Designing an antibody against a YbbR-like domain

An arginine, with its long arm and flat, positively charged tip, projects from a loop at this site on a YbbR-like domain-containing protein from a Deltaproteobacteria bacterium. The binder is an antibody Fv. All structures and binding effects here are computed, and none is measured.

Target: MEVVVTFEEEQITRQFEQVEVRAKDFKGAYTVSPQSVAIRLSGPKSMVEKLRLTLENVYLNLKGMSAGEHSVALLFNLPPEVKVLEQKPQRFRVRITKPSE

Starting design: VH: EVQLVESGGGLVQPGGSLRLSCAASGFTFSNGGMHWVRQAPGKGLEWVASIYPRIGKTSYADSVKGRFTISADTSKNTAYLQMNSLRAEDTAVYYCARTPEYVGELSEGDDYFPYWGQGTLVTVSS VL: DIQMTQSPSSLSASVGDRVTITCRASQSILDVLAWYQQKPGKAPKLLIYSASSLQSGVPSRFSGSRSGTDFTLTISSLQPEDFATYYCQQYEDLFTFGQGTKVEIK

A model of the two together, with the target as the first chain:
């Protein structure tokens, strides 16, 4: 009989107060309000301690949206071990002045 | 076919605890949000808690924050609501509700609820 | 905190009537609003999402519209099966339901 003992890495929590909110891969013209989001994350210390949130991690998808005003949800691309504990605000007001494509 | 089946309701004394379950089928569990919405007898609907299993994001109504914990087990396609420090005002039918399945790379959306279970009754008697 | 104020609280109408239910948001939510129907003893049923989009399987006599922060659910020709309570719900910032509008058939 084999006994497997697994040790979980220390879990830490980090608060990011003003993460810039931008559209990813959008060639049109737009504005967003608010321009930042507050995010609380948790996960393994090795993943979260020095984590930087960039456009690759936190973004908006405006593909296919017409000119005008929209309420748009935030998208995340994070390792599955990293969890989003809190997000404020939940949605972003986007005004598209020049649609893409 | 999408199905949501709540369980775990019952009678409990004030200050007690209860754990609700919502077993889900008919969709990719991680591709949407799971929510608890309650309705006190003769009253309207009140959102309680949400989890988005793909990113682990949780949210709570102020009335339950610190007392209730929502969680999910993706291997069992089940969401849970752990209710602690129960009060008489928590007496309600608790519905499990589900957002639409995500299209594309969406990992979180604060969506509407096309899918509902039939509810489970929680009675907190003084 | 976004508050949703429904009016009227209740109404009585005859089969065939045009019924209008209003929901007002305490701040701008654009079109991020849903409407639900609930019959006694049953779970809510989604009717409208994004203020005006009809959910699949919902009869075309139901429609939704927005003017600023005022949202309207309209039943163009009331049917006996439309006896229910109706709720609006914002999903712009977390979730808030209106207090409900009970529709009774005369």
């Amino acid at each position: 009989m084999e006994v497997v003992v697994t040790f979980e890495e220390e879990q830490i929590t980090r608060q990011f107060e003003q993460v810039e909110v931008r559209a990813k891969d959008f060639k049109g013209a737009y504005t967003v309000s608010p321009q930042s989001v507050a995010i609380r994350l948790s996960g393994p210390k090795s993943m979260v301690e020095k984590l930087r949130l960039t456009l690759e991690n936190v973004y908006l998808n405006l593909k296919g949206m017409s000119a005008g005003e929209h309420s748009v949800a935030l998208l995340f691309n994070l390792p599955p071990e990293v969890k989003v504990l809190e997000q404020k605000p939940q949605r972003f007001r986007v005004r598209i002045t020049k649609p893409s494509e | 076919e999408v199905q949501l089946v709540e369980s775990g309701g019952g009678l409990v004394q004030p200050g007690g605890s209860l754990r609700l379950s919502c077993a889900a089928s008919g969709f990719t569990f991680s591709n949407g949000g799971m929510h608890w919405v309650r309705q006190a007898p003769g009253k309207g609907l009140e959102w309680v808690a949400s989890i988005y299993p793909r990113i682990g994001k949780t949210s709570y109504a102020d009335s339950v924050k610190g007392r209730f914990t929502i969680s999910a087990d993706t291997s069992k396609n089940t969401a849970y609501l752990q209710m602690n420090s129960l009060r008489a005002e928590d007496t309600a039918v608790y519905y499990c509700a589900r957002t639409p399945e995500y299209v594309g790379e969406l990992s979180e959306g604060d969506d509407y609820f096309p899918y509902w279970g039939q509810g489970t009754l929680v009675t907190v008697s003084s | 905190d976004i508050q949703m104020t429904q009016s009227p609280s209740s109404l009585s109408a005859s089969v065939g009537d045009r019924v209008t239910i209003t929901c007002r948001a305490s701040q701008s939510i654009l079109d991020v609003l849903a409407w639900y129907q609930q019959k006694p003893g049953k779970a809510p049923k989604l009717l409208i999402y994004s203020a005006s989009s009809l959910q699949s399987g919902v009869p075309s006599r139901f429609s939704g519209s927005r003017s600023g922060t005022d949202f309207t659910l309209t039943i163009s020709s009331l049917q006996p099966e439309d006896f229910a309570t109706y709720y609006c719900q914002q999903y712009e910032d977390l979730f808030t339901f209106g207090q409900g509008t009970k529709v009774e058939i005369k």

Binder residues carry H: for the heavy chain or L: for the light chain, and target residues have no prefix. Numbering is sequential along each chain. The arginine is Arg91. Each mutant is built on and compared with the baseline, the best design so far.

L:Tyr91 grazes Arg91, and L:Asp93 grazes Gln90. What happens with phenylalanine in place of L:Tyr91 and leucine in place of L:Asp93?

Result: Computed binding goes down sharply, and no reliable pose emerges. Both replacements remove polar groups beside polar target residues, which may be the cost.

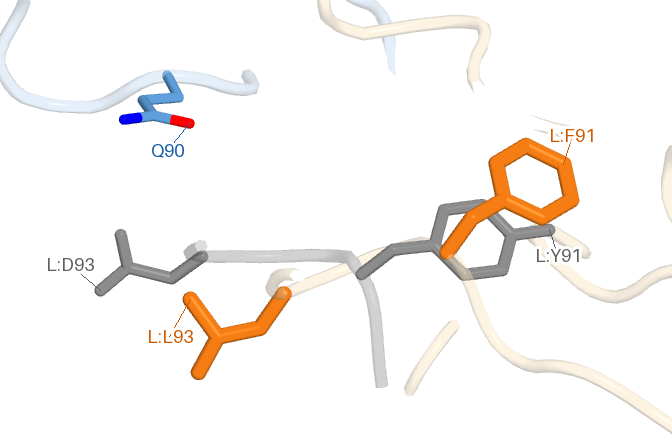
L:Phe91 and L:Leu93 near Gln90, with old side chains gray, new ones orange and target residues blue. Only one of the repeated predictions is pictured each time, with dashes for its possible hydrogen bonds; the text follows the consensus of the predictions, so the two can differ.

H:Thr58 lightly touches Val84 and Leu85. What does glycine in place of H:Thr58 do, again with phenylalanine in place of L:Tyr91?

Result: The pair is computed to be strongly unfavorable, with an uncertain pose. Glycine may loosen CDR-H2, though the phenylalanine shared with the previous mutant is also suspect.

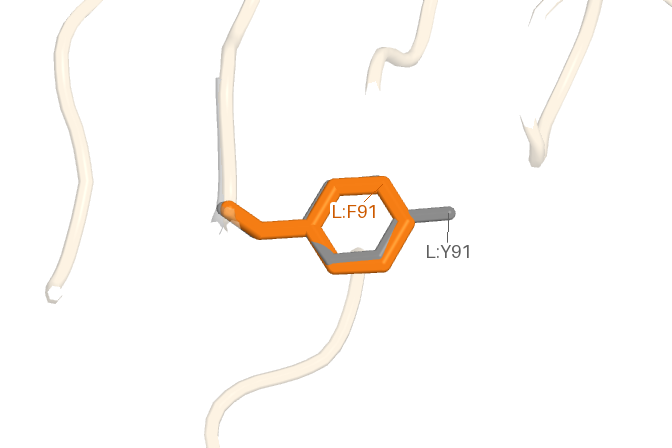
Phenylalanine in place of L:Tyr91, overlaid on the baseline pose.

H:Gly56 brushes Lys83 and Val84, while H:Pro114 has no steady target contact. How do asparagine in place of H:Gly56 and alanine in place of H:Pro114 fare?

Result: Computed binding goes up, and this becomes the baseline. H:Asn56 hydrogen-bonds to the Pro80 backbone and packs on Lys83. Backbone pairing with Val84 shifts from H:Ile55 and H:Lys57 to H:Asn56 and H:Thr58, and H:Ile55 stops packing on Val84. The loop seems to fit the target strand better, although H:Ala114, still without steady contact, could help indirectly.

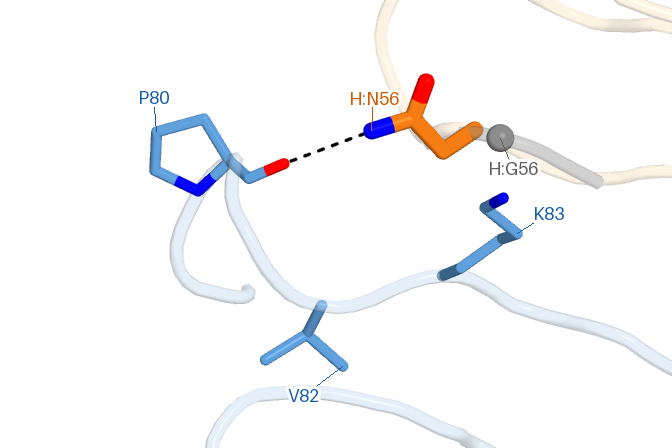
Asparagine in place of H:Gly56, with Pro80, Val82 and Lys83.

L:Ser28 hydrogen-bonds to Arg93 through backbone and side chain, and L:Asp93 grazes Gln90. What follows from aspartate in place of L:Ser28 and arginine in place of L:Asp93?

Result: Computed binding goes down steeply, leaving no dependable pose. Aspartate could in principle pair with Arg93, but the added arginine may be repelled by this positive patch.

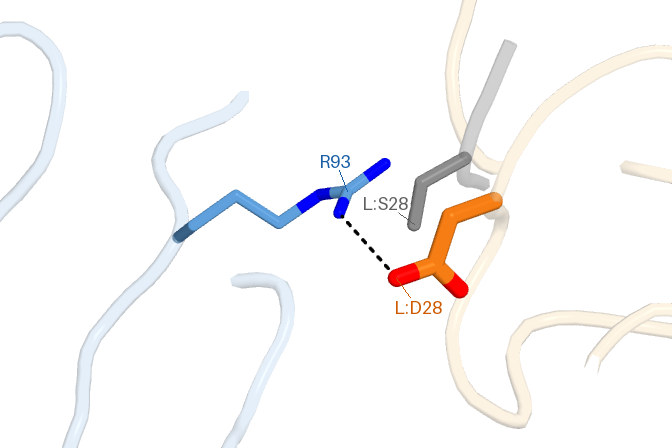
Aspartate in place of L:Ser28, with Arg93.

H:Lys57 packs on Val84 and hydrogen-bonds to Gln87 and Gln90, while L:Val32 skims Ser71 and Arg91. What about serine in place of H:Lys57 and tyrosine in place of L:Val32?

Result: This is computed to be highly unfavorable, and the pose is unresolved. Serine probably cannot reach both glutamines, and tyrosine may crowd the interface.

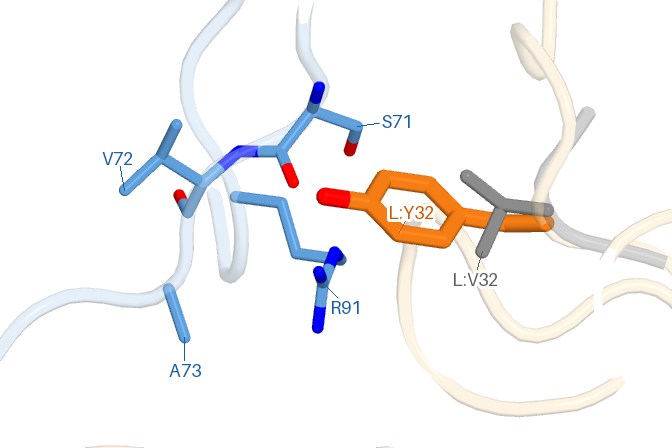
Tyrosine in place of L:Val32, overlaid on the baseline pose, with Ser71, Val72, Ala73 and Arg91.

H:Ile55 packs on Phe76, and H:Asp111 forms a salt bridge with Arg91. What is the effect of valine in place of H:Ile55 and tryptophan in place of H:Asp111?

Result: Computed binding goes far down, without a trustworthy pose. Tryptophan cannot keep the salt bridge, and the shorter valine may cover less of Phe76.

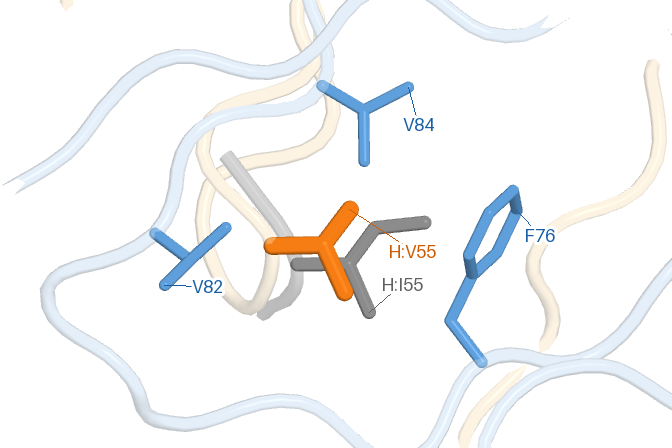
Valine in place of H:Ile55, overlaid on the baseline pose, with Phe76, Val82 and Val84.

H:Thr58 pairs with the Val84 backbone. L:Glu92 hydrogen-bonds to Ser71, packs on Arg91 and forms salt bridges with Arg91 and Arg93. How do isoleucine in place of H:Thr58 and tyrosine in place of L:Glu92 compare?

Result: They are computed to be very unfavorable, and the binder cannot be placed reliably. Losing a negative charge between two arginines is a plausible cause.

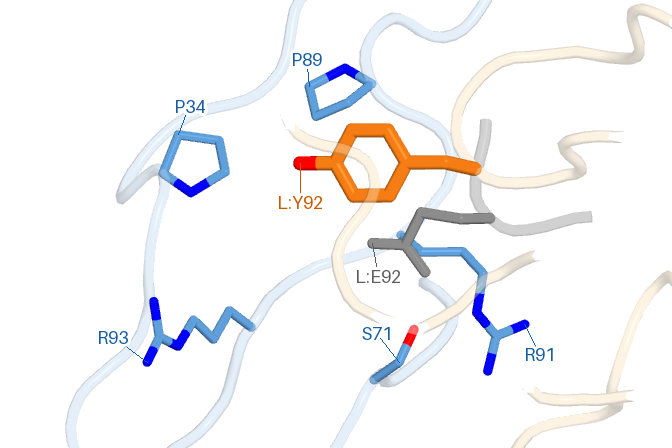
Tyrosine in place of L:Glu92, with Ser71, Arg91 and Arg93 among the surrounding residues.

L:Leu30 packs against Glu69, His70, Ser71 and Arg93, and L:Leu94 against Gln90. What comes of phenylalanine in place of L:Leu30 and proline in place of L:Leu94?

Result: Computed binding goes down heavily, with no settled pose. A rigid ring may fit poorly where leucine sits, and proline may distort CDR-L3.

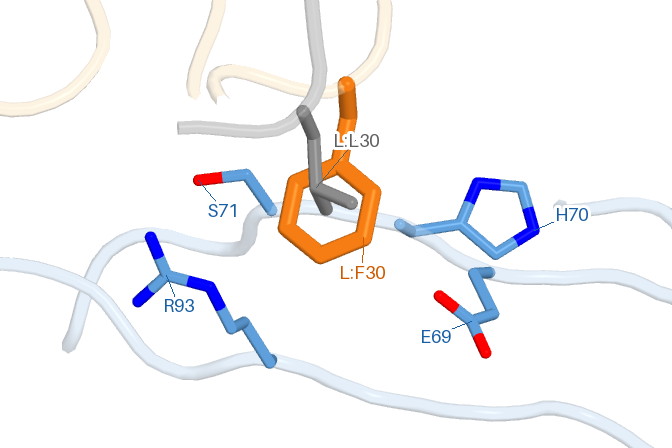
Phenylalanine in place of L:Leu30, with Glu69, His70, Ser71 and Arg93.

H:Ile55 rests on Phe76, and L:Ser28 hydrogen-bonds to Arg93. What happens with glutamate in place of H:Ile55 and tryptophan in place of L:Ser28?

Result: The combination is computed to be strongly unfavorable, its pose uncertain. Glutamate puts charge against a hydrophobic ring, and tryptophan lacks serine's hydroxyl; either could be responsible.

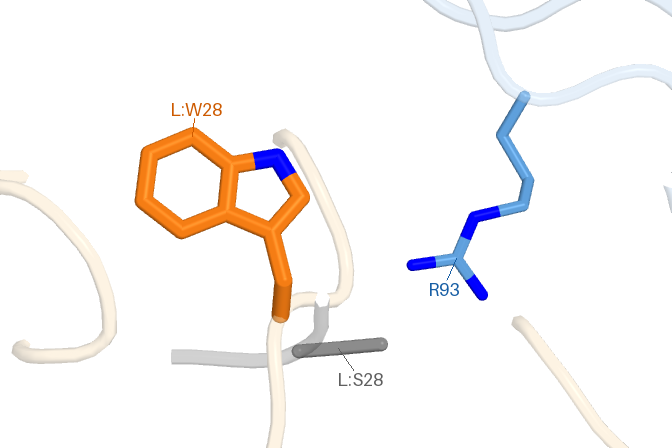
Tryptophan in place of L:Ser28, with Arg93.

H:Leu106 now only grazes Asn61, and H:Gly109 brushes Ala73 and Arg91. What do glycine in place of H:Leu106 and glutamine in place of H:Gly109 do?

Result: Computed binding goes up, and both are carried forward. The H:Gln109 backbone hydrogen-bonds to Arg91, while H:Gly106 lightly touches Asn61 and Leu75. Since the new bond uses the backbone, the pair may work by reshaping CDR-H3.

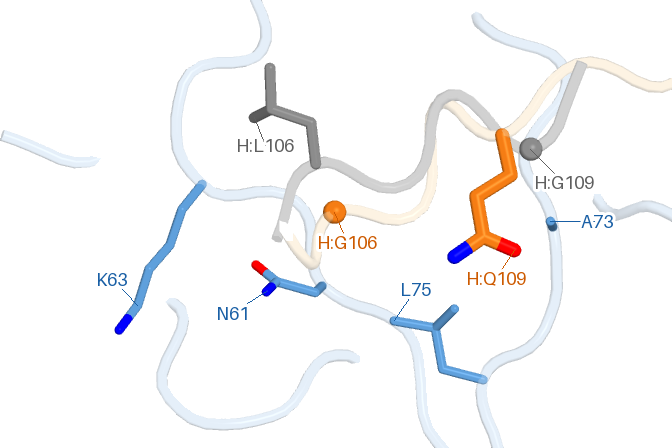
H:Gly106 and H:Gln109, with Asn61, Lys63, Ala73 and Leu75.

L:Tyr91 and L:Asp93 still only skim Arg91 and Gln90, respectively. What about tryptophan in place of L:Tyr91 and glycine in place of L:Asp93?

Result: The pair is computed to be favorable and joins the baseline. L:Trp91 packs on Arg91, L:Gly93 grazes Gln90, and H:Gln109 gains packing on Ala73. Tryptophan's broad ring probably covers arginine better than tyrosine or phenylalanine can, though glycine may share the credit.

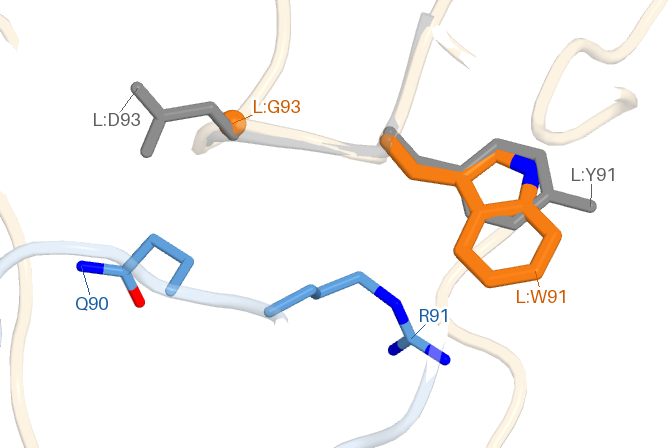
L:Trp91 and L:Gly93, with Gln90 and Arg91.

H:Glu108 packs on Met65, and L:Glu92 now hydrogen-bonds just to Ser71. How do tryptophan in place of H:Glu108 and lysine in place of L:Glu92 fare?

Result: Computed binding goes down sharply, and no convincing pose remains. Lysine brings positive charge near the arginines, and tryptophan may be too bulky beside Met65.

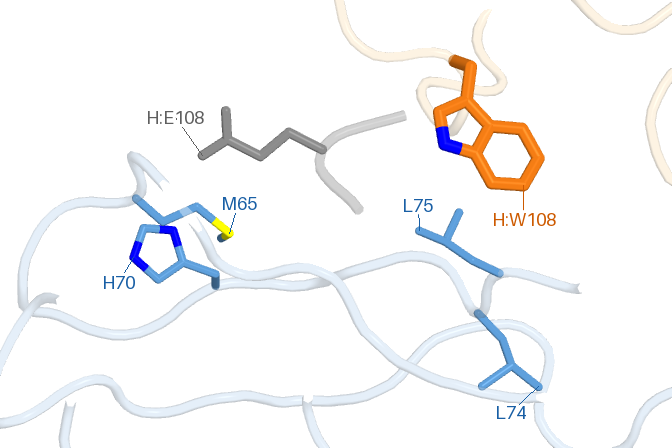
Tryptophan in place of H:Glu108, overlaid on the baseline pose, with Met65, His70, Leu74 and Leu75.

H:Thr58 pairs with the Val84 backbone, and H:Glu108 lies against Met65. What follows from lysine in place of H:Thr58 and aspartate in place of H:Glu108?

Result: Computed binding goes down, though less drastically. Both contacts survive, but H:Lys58 sits close to Lys83, suggesting repulsion. H:Asn56 also loses its bond to Pro80, and H:Gln109 its packing on Ala73.

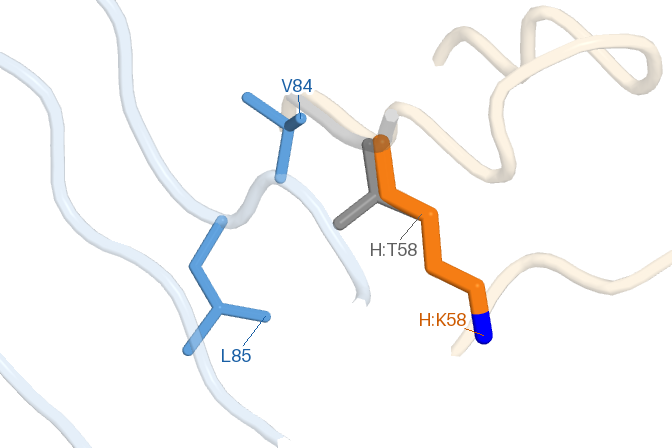
Lysine in place of H:Thr58, with Val84 and Leu85.

L:Leu30 lies against Glu69, His70, Ser71 and Arg93, while L:Gly93 brushes Gln90. What is the effect of tryptophan in place of L:Leu30 and serine in place of L:Gly93?

Result: This is computed to be highly unfavorable, with no reliable pose. Tryptophan may not fit leucine's space, or CDR-L3 may need glycine's flexibility.

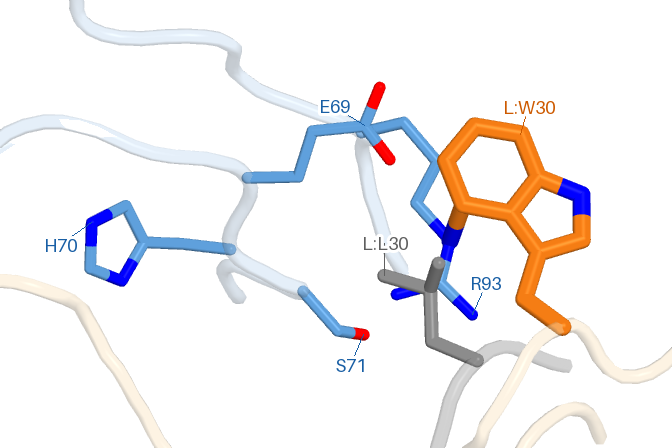
Tryptophan in place of L:Leu30, with Glu69, His70, Ser71 and Arg93.

L:Glu92 hydrogen-bonds to Ser71, and L:Leu94 packs on Gln90. What comes of tyrosine in place of L:Glu92 and asparagine in place of L:Leu94?

Result: Computed binding goes far down, and the pose is in doubt. The carboxylate is again gone, and asparagine probably offers Gln90 less packing surface.

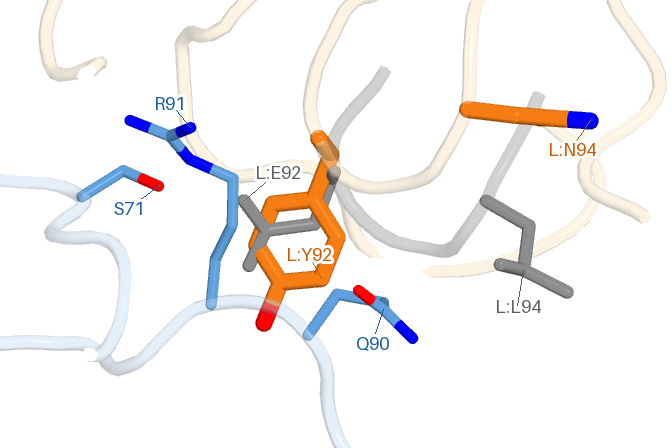
L:Tyr92 and L:Asn94, with Ser71, Gln90 and Arg91.

H:Ser107 bonds to the backbones of Asn61 and Ala73 through its own backbone and hydroxyl, and packs on Val72. L:Leu30 still meets Glu69, His70, Ser71 and Arg93. How do aspartate in place of H:Ser107 and isoleucine in place of L:Leu30 compare?

Result: They are computed to be very unfavorable, without a dependable pose. Aspartate cannot donate a hydrogen bond as the hydroxyl does, and isoleucine's branching may spoil leucine's fit.

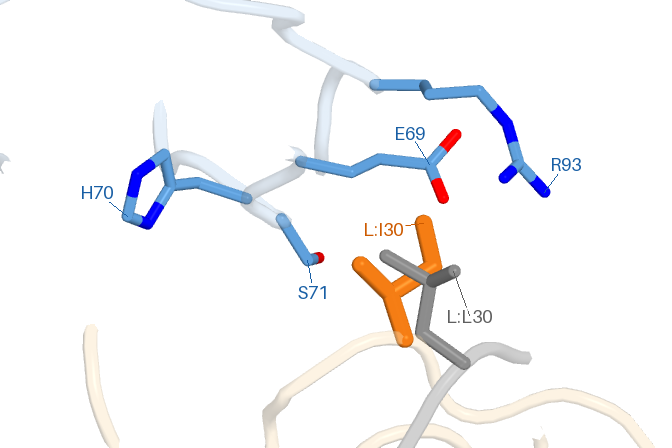
Isoleucine in place of L:Leu30, with Glu69, His70, Ser71 and Arg93.

The H:Glu105 backbone hydrogen-bonds to Asn61, and H:Gly106 skims Asn61 and Leu75. What happens with glycine in place of H:Glu105 and isoleucine in place of H:Gly106?

Result: Computed binding goes down steeply. Neither new residue holds a steady target contact, and H:Ser107 loses its bonds to Asn61 and its packing on Val72. The loop tip appears to pull away.

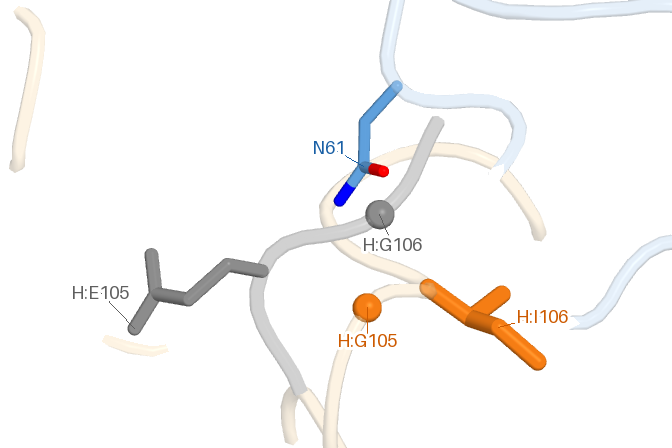
H:Gly105 and H:Ile106, with Asn61.

In the baseline, H:Glu105 bonds to Asn61 and L:Glu92 to Ser71. What about leucine in place of H:Glu105 and glutamine in place of L:Glu92?

Result: The pair is computed to be strongly unfavorable, with an unresolved pose. Both hydrogen bonds remain chemically possible, so contacts alone do not explain this; the lost negative charges may matter.

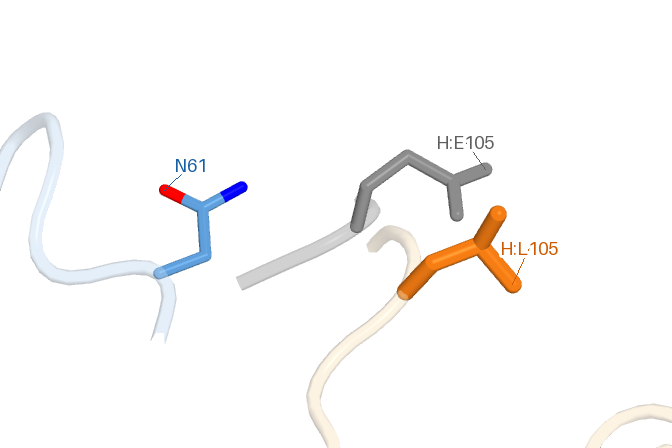
Leucine in place of H:Glu105, overlaid on the baseline pose, with Asn61.

The best design carries H:Asn56, H:Gly106, H:Gln109, H:Ala114, L:Trp91 and L:Gly93. Its computed binding is far above that of the start, and its interface is predicted with confidence.

Final design: VH: EVQLVESGGGLVQPGGSLRLSCAASGFTFSNGGMHWVRQAPGKGLEWVASIYPRINKTSYADSVKGRFTISADTSKNTAYLQMNSLRAEDTAVYYCARTPEYVGEGSEQDDYFAYWGQGTLVTVSS VL: DIQMTQSPSSLSASVGDRVTITCRASQSILDVLAWYQQKPGKAPKLLIYSASSLQSGVPSRFSGSRSGTDFTLTISSLQPEDFATYYCQQWEGLFTFGQGTKVEIK

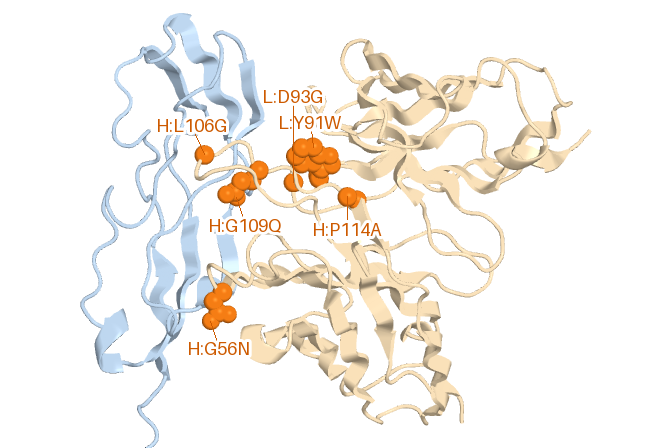
The whole final complex, with the target pale blue, the binder pale orange and side chains that differ from the start as orange spheres.

What does this target want? Replacements came in pairs, so individual preferences are inferences. Around Arg91, the predictions favor a broad ring at L:Trp91, a negative charge at H:Asp111 and a backbone bond from H:Gln109. Nearby, they favor acidic L:Glu92 at Ser71, the small hydroxyl of L:Ser28 at Arg93, leucine's shape at L:Leu30, and L:Leu94 against Gln90 next to flexible L:Gly93.

Along the Val84 strand, they favor backbone pairing by uncharged, polar H:Asn56 and H:Thr58, with hydrophobic H:Ile55 on Phe76 and long H:Lys57 reaching Gln87 and Gln90. In CDR-H3, they favor small H:Gly106 and H:Ser107 near Asn61, flanked by H:Glu105 and H:Glu108. They disfavor added positive charge near Lys83 or the arginines, aromatic rings in place of L:Leu30, and removal of the acids at H:Glu105, H:Asp111 or L:Glu92.